# Side-chain changes in a minibinder against cytidylate kinase

This site on cytidylate kinase from Candidatus Altarchaeales sets aromatic and aliphatic side chains beside a run of acidic residues and several lysines. A binder has to cover the nonpolar surface while leaving the nearby charges paired or in contact with water.

Target sequence: MIITLSGTIGSGKTTIANEISKLCFVHISAGEIMRRMAKERNLSLLEFSAYAEKNFEIDEEIDGLQMSLVKEEVKKGNNCVVEGRISWFVMKSDIKIFLDADIDVRAKRVVKREKCSYDDAISGIKNRELSEHKRFKEIYNIDINDLRNYDLCINTSKWDVESMKKIIWAAIENLKNKI

Starting minibinder, 77 residues: SLADDIDFDAEPDEVFKKHLKKFRKVIKDNPDDEDAKSLRKILRRYVRARKKGKSKSHLFWLITVAAPLADRVLARN

Structure prediction before any mutation:
């Protein structure tokens, strides 16, 4: 089984991906891929992340490596949870999940994670999401914000981690029982 | 579908060449379709990525984007 996990900045994708991994899913982490790529270039993760933000071709290289890893795990008979903005489009996944949260909640999570001001977090989220939306529309002719692309859309402002696990587990169980 | 026919165990160029005629036909038959226009751009990016020596994973990524674009055009016709 392949689950694709997309979502807005600060929506809690990695937390939810880690919880899904506890259900016998291999989490294909973009962070691990970025750490490997940074090491290969003799850069810190911070330096590489700054470089990657300026170079869309690096994002495609990360996505390509992620897809290669998913293919390898599927050959082993493993289930995968894949974090990606367009993984739902390029992979034949069984469940396409989209996570969102209220802008205030997302900004507070960014403040805590990046140790920036609230106003900088709001501006950073808006600017990055507008830039990404435009790029994906121009490059791939897809609207990543169209909720019709996804099978399950969840607002993480409303649910704690345990409730999110139950919701996602119910989706997984019901899909297994349909065949 | 074209997305289901991708052989990830073959070399990217073999897979690209196998599907190229079908991709070109989709583009030729649907010149005003926005997915077909994007498909044409992706095919050009594949050629440039090859010339730049991009990784096998990057080349397969471009093929895996091309196939569902073509499939969406074909589904409307």
């Amino acid at each position: 089984m392949i689950i694709t996990l997309s979502g807005t900045i600060g929506s809690g994708k990695t937390t939810i991906a880690n919880e899904i991994s506890k259900l016998c899913f291999v989490h294909i982490s973009a962070g691990e891929i970025m750490r490997r790529m940074a090491k290969e270039r003799n850069l810190s993760l911070l330096e590489f992340s700054a470089y990657a933000e300026k170079n869309f071709e690096i994002d495609e290289e990360i996505d390509g490596l992620q897809m290669s890893l998913v293919k390898e795990e599927v050959k082993k008979g493993n289930n995968c949870v894949v974090e990606g903005r367009i993984s739902w489009f390029v992979m034949k996944s069984d469940i396409k999940i989209f996570l969102d949260a209220d802008i205030d909640v997302r900004a507070k999570r960014v403040v805590k994670r990046e140790k920036c001001s609230y106003d900088d977090a709001i501006s950073g989220i808006k600017n990055r999401e507008l830039s990404e939306h435009k790029r994906f529309k121009e490059i791939y002719n897809i609207d990543i914000n169209d909720l019709r692309n996804y099978d399950l859309c969840i607002n993480t402002s409303k649910w704690d981690v345990e409730s999110m696990k139950k919701i996602i587990w119910a989706a997984i169980e019901n899909l297994k029982n349909k065949i | 579908s074209l997305a289901d026919d991708i052989d990830f165990d073959a070399e990217p160029d073999e897979v690209f060449k196998k599907h190229l005629k079908k991709f070109r036909k989709v583009i030729k038959d649907n010149p005003d379709d926005e997915d077909a226009k994007s498909l044409r751009k992706i095919l050009r990016r594949y050629v440039r990525a090859r010339k730049k020596g991009k990784s096998k994973s990057h080349l397969f990524w471009l093929i895996t984007v091309a196939a569902p674009l073509a499939d969406r055009v074909l589904a409307r016709n």

All structures and binding outcomes here come from a computational model's assessment of each variant's interface, not from measurement. Each round changes the running best, initially the starting design, and is compared with it.

Round 1. E34K reverses a charge in binder helix 2, where the glutamate only grazes target N141. The modelled interaction is essentially unchanged, and the change is not kept. The lysine also grazes N141, while binder K52 loses its salt bridge to target E57. Charge at position 34 appears to matter little.

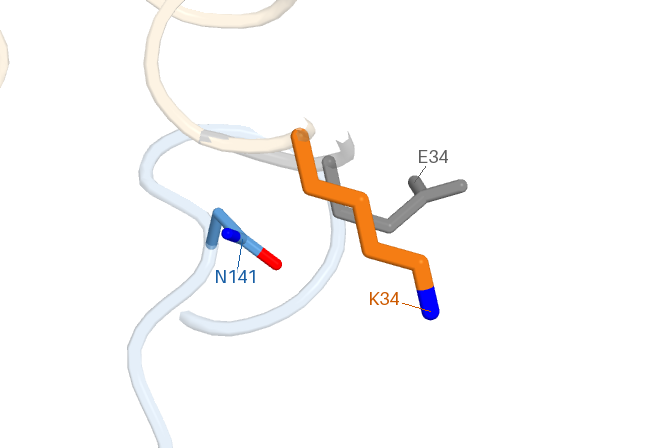
E34K beside target N141, with the old side chain gray, the new one orange and target residues blue. Only one of the repeated predictions is pictured each time, with dashes for its possible hydrogen bonds; only those that persist from model to model count as bonds in the text.

Round 2. R45A+L62V shortens two side chains near target E60: R45 in helix 2 forms a salt bridge with it, and L62 in helix 3 brushes it. The pair is predicted to diminish binding and is dropped. No reliable bound structure emerges. Losing the charge pair is a plausible cause, although neither change is tested alone.

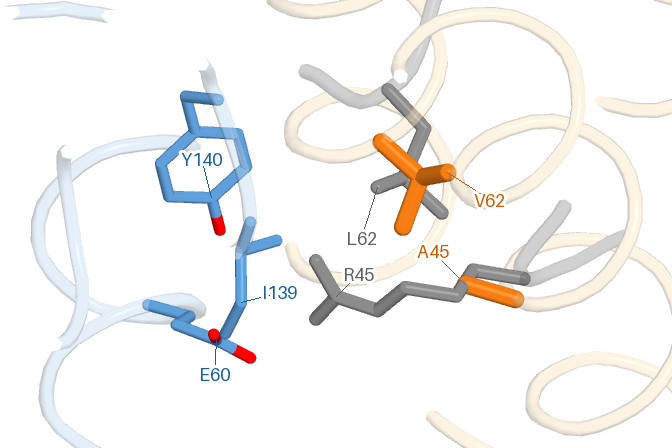
R45A+L62V with target E60, I139 and Y140.

Round 3. V65Y enlarges a helix 3 valine that rests against target Y140. The modelled interaction gets weaker, so valine stays. The variant cannot be placed on the target with confidence, but a phenol ring may be too bulky for this space.

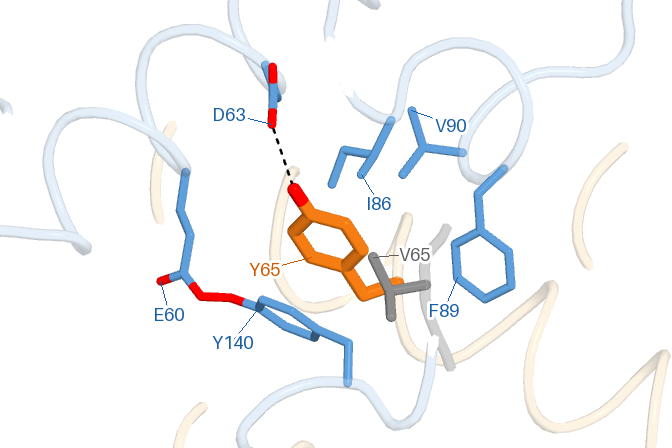
V65Y among target E60, D63, I86, F89, V90 and Y140.

Round 4. F8Y+V65N adds polarity at loop residue F8, which lies against target M67 and K71, and at V65, against target Y140. This is expected to reduce affinity sharply and is discarded. The bound arrangement is again uncertain. Together with round 3, the result suggests that position 65 needs a compact nonpolar group, though F8Y may contribute.

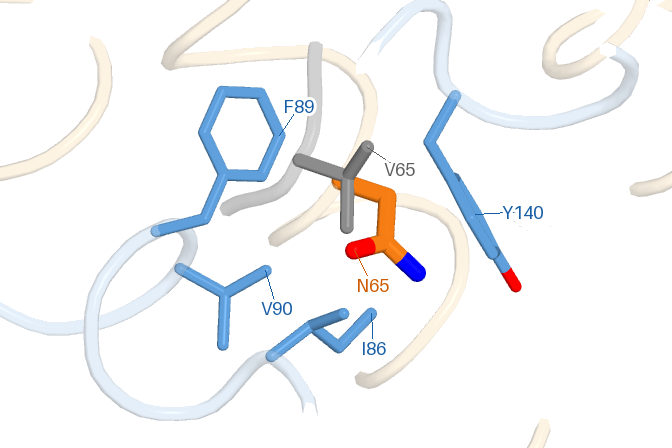
V65N with target I86, F89, V90 and Y140.

Round 5. S38E+S57A replaces two serines: S38 in helix 2 lightly touches target I139, Y140 and N141, and S57 in helix 3 sits against target G64 and L65. Predicted binding holds level, and neither change is kept. E38 packs more closely against all three neighbors, but A57 retains only L65, and the salt bridge from binder K52 to target E57 disappears. Gains and losses may cancel.

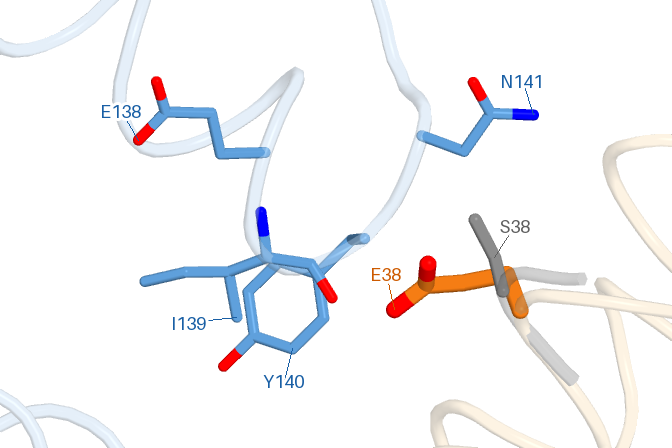
S38E with target E138, I139, Y140 and N141.

Round 6. A49L extends a helix 2 alanine that has no consistent target contact. The modelled interaction gets stronger, making this the running best. L49 just reaches target E57, while binder F8 loses contact with target M67. These contacts do not explain the gain.

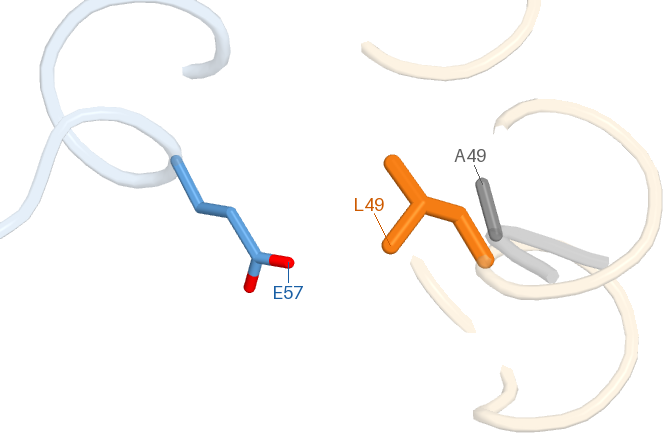
A49L near target E57.

Round 7. W61F shrinks a central aromatic in helix 3, where tryptophan contacts target E60, D63, G64, M67, I86 and V90 and hydrogen-bonds to Y140. The change is expected to enhance affinity and is carried forward. Phenylalanine gives up the hydrogen bond and nestles against target E60, D63, I86, V90 and Y140. A smaller, wholly nonpolar ring probably fits this pocket better.

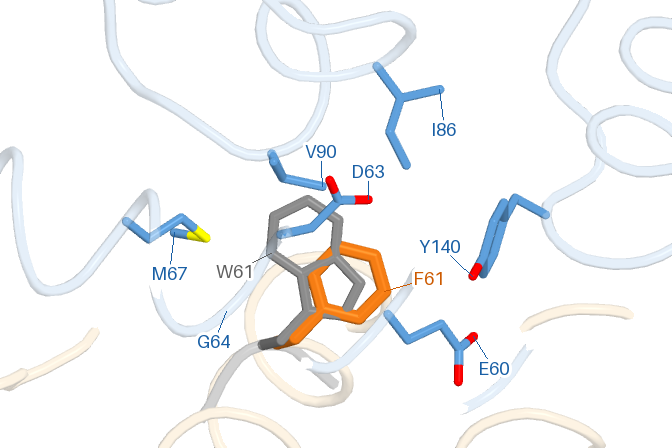
W61F among target E60, D63, G64, M67, I86, V90 and Y140.

Round 8. S38T adds a methyl group to the serine that skims target I139, Y140 and N141. It is predicted to boost binding and joins the running best. Threonine now sits firmly against Y140 and N141. It likely fills a small gap without the length and charge of the glutamate in round 5, although S57A clouds that comparison.

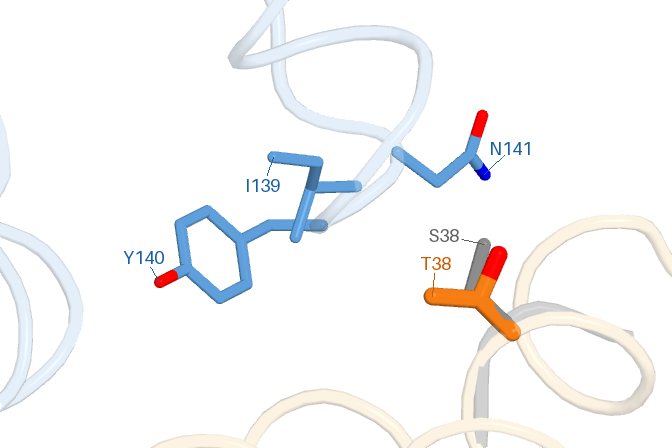
S38T with target I139, Y140 and N141.

Round 9. V47I lengthens a helix 2 residue that makes no stable contact with the target. Expected affinity stays about the same, and valine is retained. Isoleucine does not engage the target either, which probably explains the indifference.

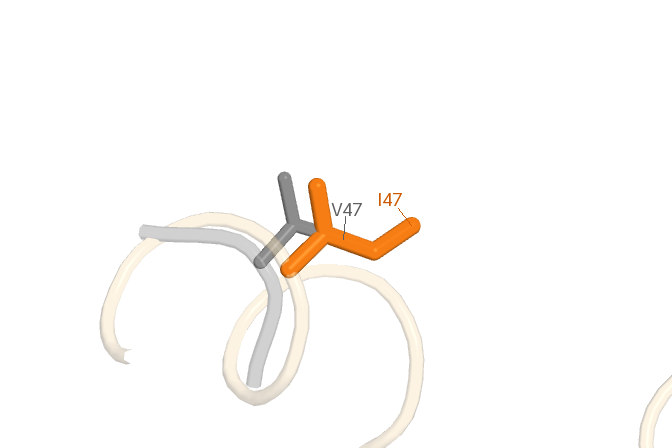
V47I, with no target residue close enough to draw.

Round 10. F61Y adds a hydroxyl to the ring lying among target E60, D63, G64, I86, V90 and Y140. The modelled interaction weakens, so phenylalanine remains. Tyrosine hydrogen-bonds to target D63 and reaches M67 but leaves I86 and Y140, while binder K52 gains a salt bridge to target E57. The new polar contacts apparently fail to repay the lost packing and the cost of removing water from the hydroxyl.

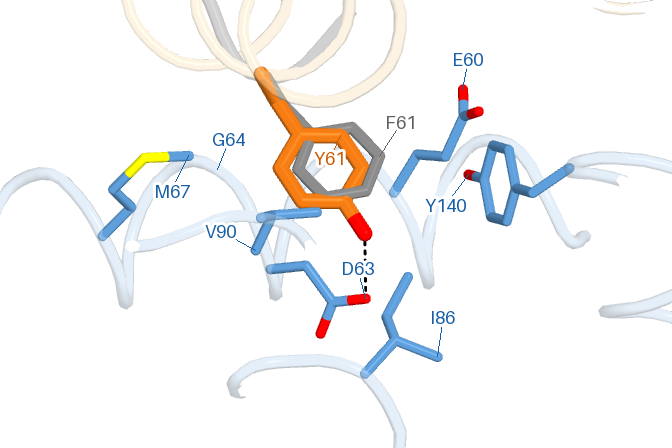
F61Y among target E60, D63, G64, M67, I86, V90 and Y140.

Round 11. E11D shortens an acidic loop residue with no persistent target contact. Predicted binding is much as before, and the change is set aside. Aspartate preserves the charge and likewise finds no target partner. Binder F61 loses contact with target G64, seemingly at little cost.

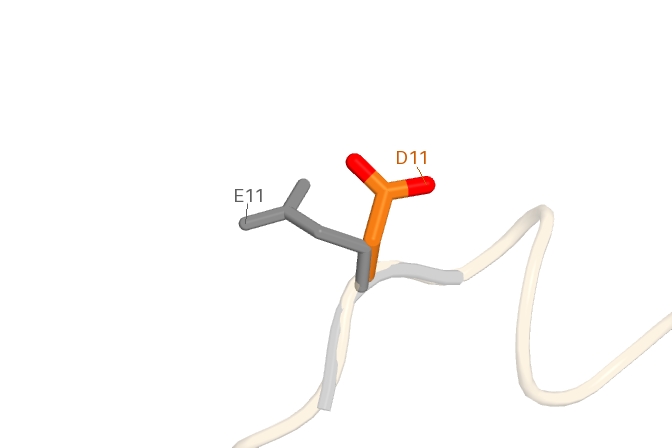
E11D, with no target residue near enough to show.

Round 12. L62H+R72A alters two helix 3 residues: L62 grazes target E60, while R72 lies against target F89 and hydrogen-bonds to the N141 backbone. The modelled interaction gets much weaker, and both changes are dropped. H62 still grazes E60, but A72 has no lasting contact. Binder V65 picks up target F89, and binder F61 loses target G64. Removing the arginine's contacts is a likely cause, though histidine may share responsibility.

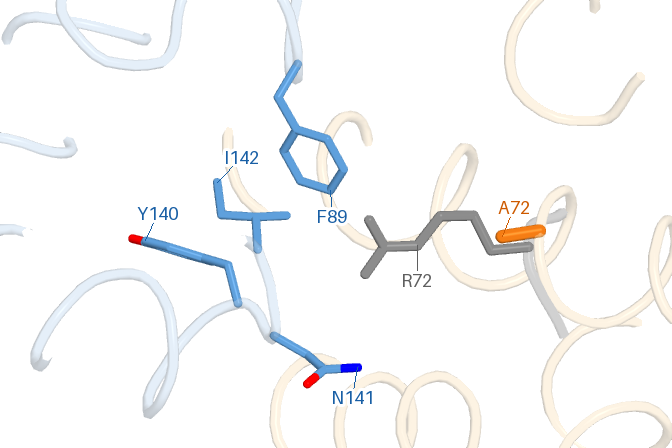
R72A with target F89, Y140, N141 and I142.

Round 13. K54R+R72Q changes a loop lysine in slight contact with target E57, along with the arginine that spans target F89 and N141. The combination is expected to reduce affinity and is not adopted. R54 forms a salt bridge with E57, whereas Q72 only brushes F89 and lacks the backbone hydrogen bond. This again points to a need for arginine's reach, although neither round isolates position 72.

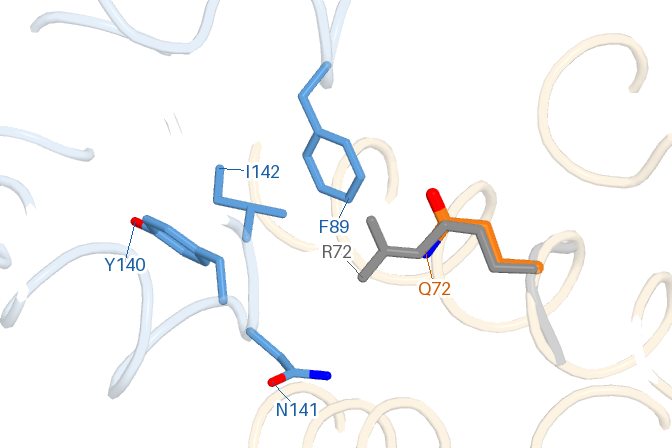
R72Q with target F89, Y140, N141 and I142.

Round 14. D29E+P68K replaces a helix 1 aspartate without regular target contact and a helix 3 proline that rests on target F89. Together they are predicted to boost binding, and both enter the running best. E29 remains unengaged, while K68 contacts target F89 and V90. Lysine's hydrocarbon stem may cover more of this patch, and removing proline may steady the helix, but the two changes are not tested separately.

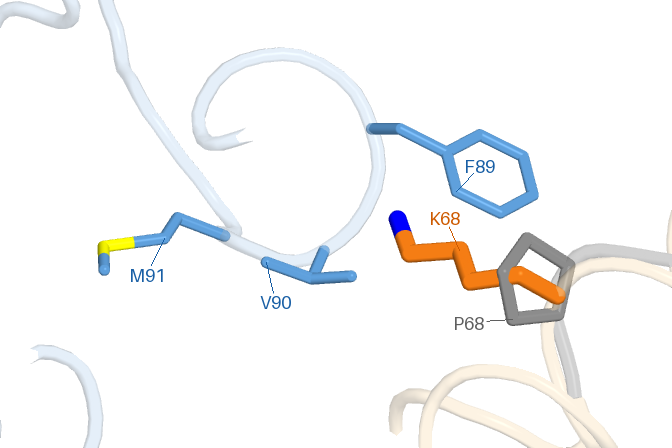
P68K with target F89, V90 and M91.

Round 15. F8L makes an aliphatic side chain of the loop aromatic that lies against target M67 and K71. The modelled interaction is about as strong as before, and phenylalanine stays. L8 loses M67 but keeps K71 and adds a backbone hydrogen bond to it. Binder D9 gains a salt bridge to target K71, while binder F61 loses target G64. The polar gains may offset the reduced packing.

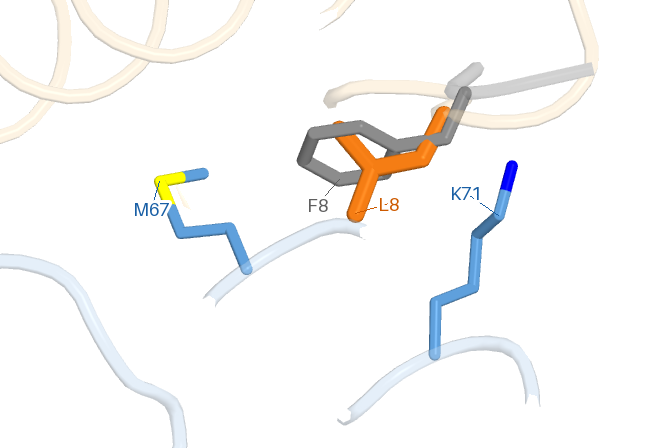
F8L with target M67 and K71.

The best design overall comes from round 14 and carries D29E+S38T+A49L+W61F+P68K. Its interface is confidently modelled, and its predicted binding is far stronger than that of the starting design.

Final sequence: SLADDIDFDAEPDEVFKKHLKKFRKVIKENPDDEDAKTLRKILRRYVRLRKKGKSKSHLFFLITVAAKLADRVLARN

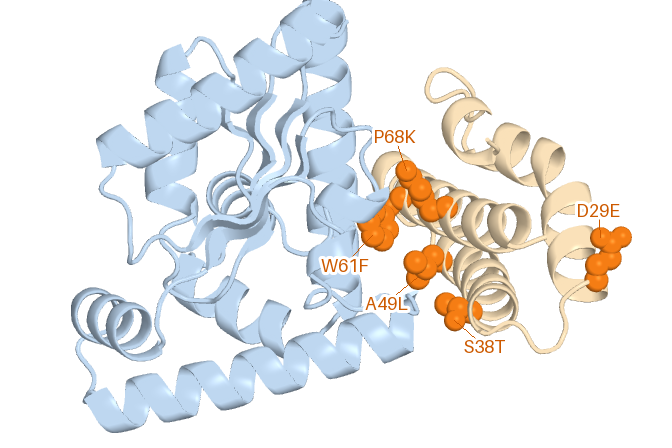
The final complex, with the target pale blue, the binder pale orange and side chains that differ from the start as orange spheres.

For this target, the predictions favor a nonpolar center on binder helix 3: phenylalanine at 61 against target I86, V90 and Y140, with a compact valine at 65. From helix 2, binder T38 and I42 also cover Y140, while binder K68, L69 and R72 cover target F89. Leucine is favored at 49, for unclear reasons.

Around that center, the favored design pairs binder R45 with target E60, binder K52 and K54 with target E57, and binder D4 and D9 with target K92 and K75, respectively. The predictions argue against tryptophan or tyrosine at 61 and tyrosine at 65. Less certainly, because the evidence comes from paired changes, they also argue against a polar residue at 65 and against removing the arginine at 45 or 72.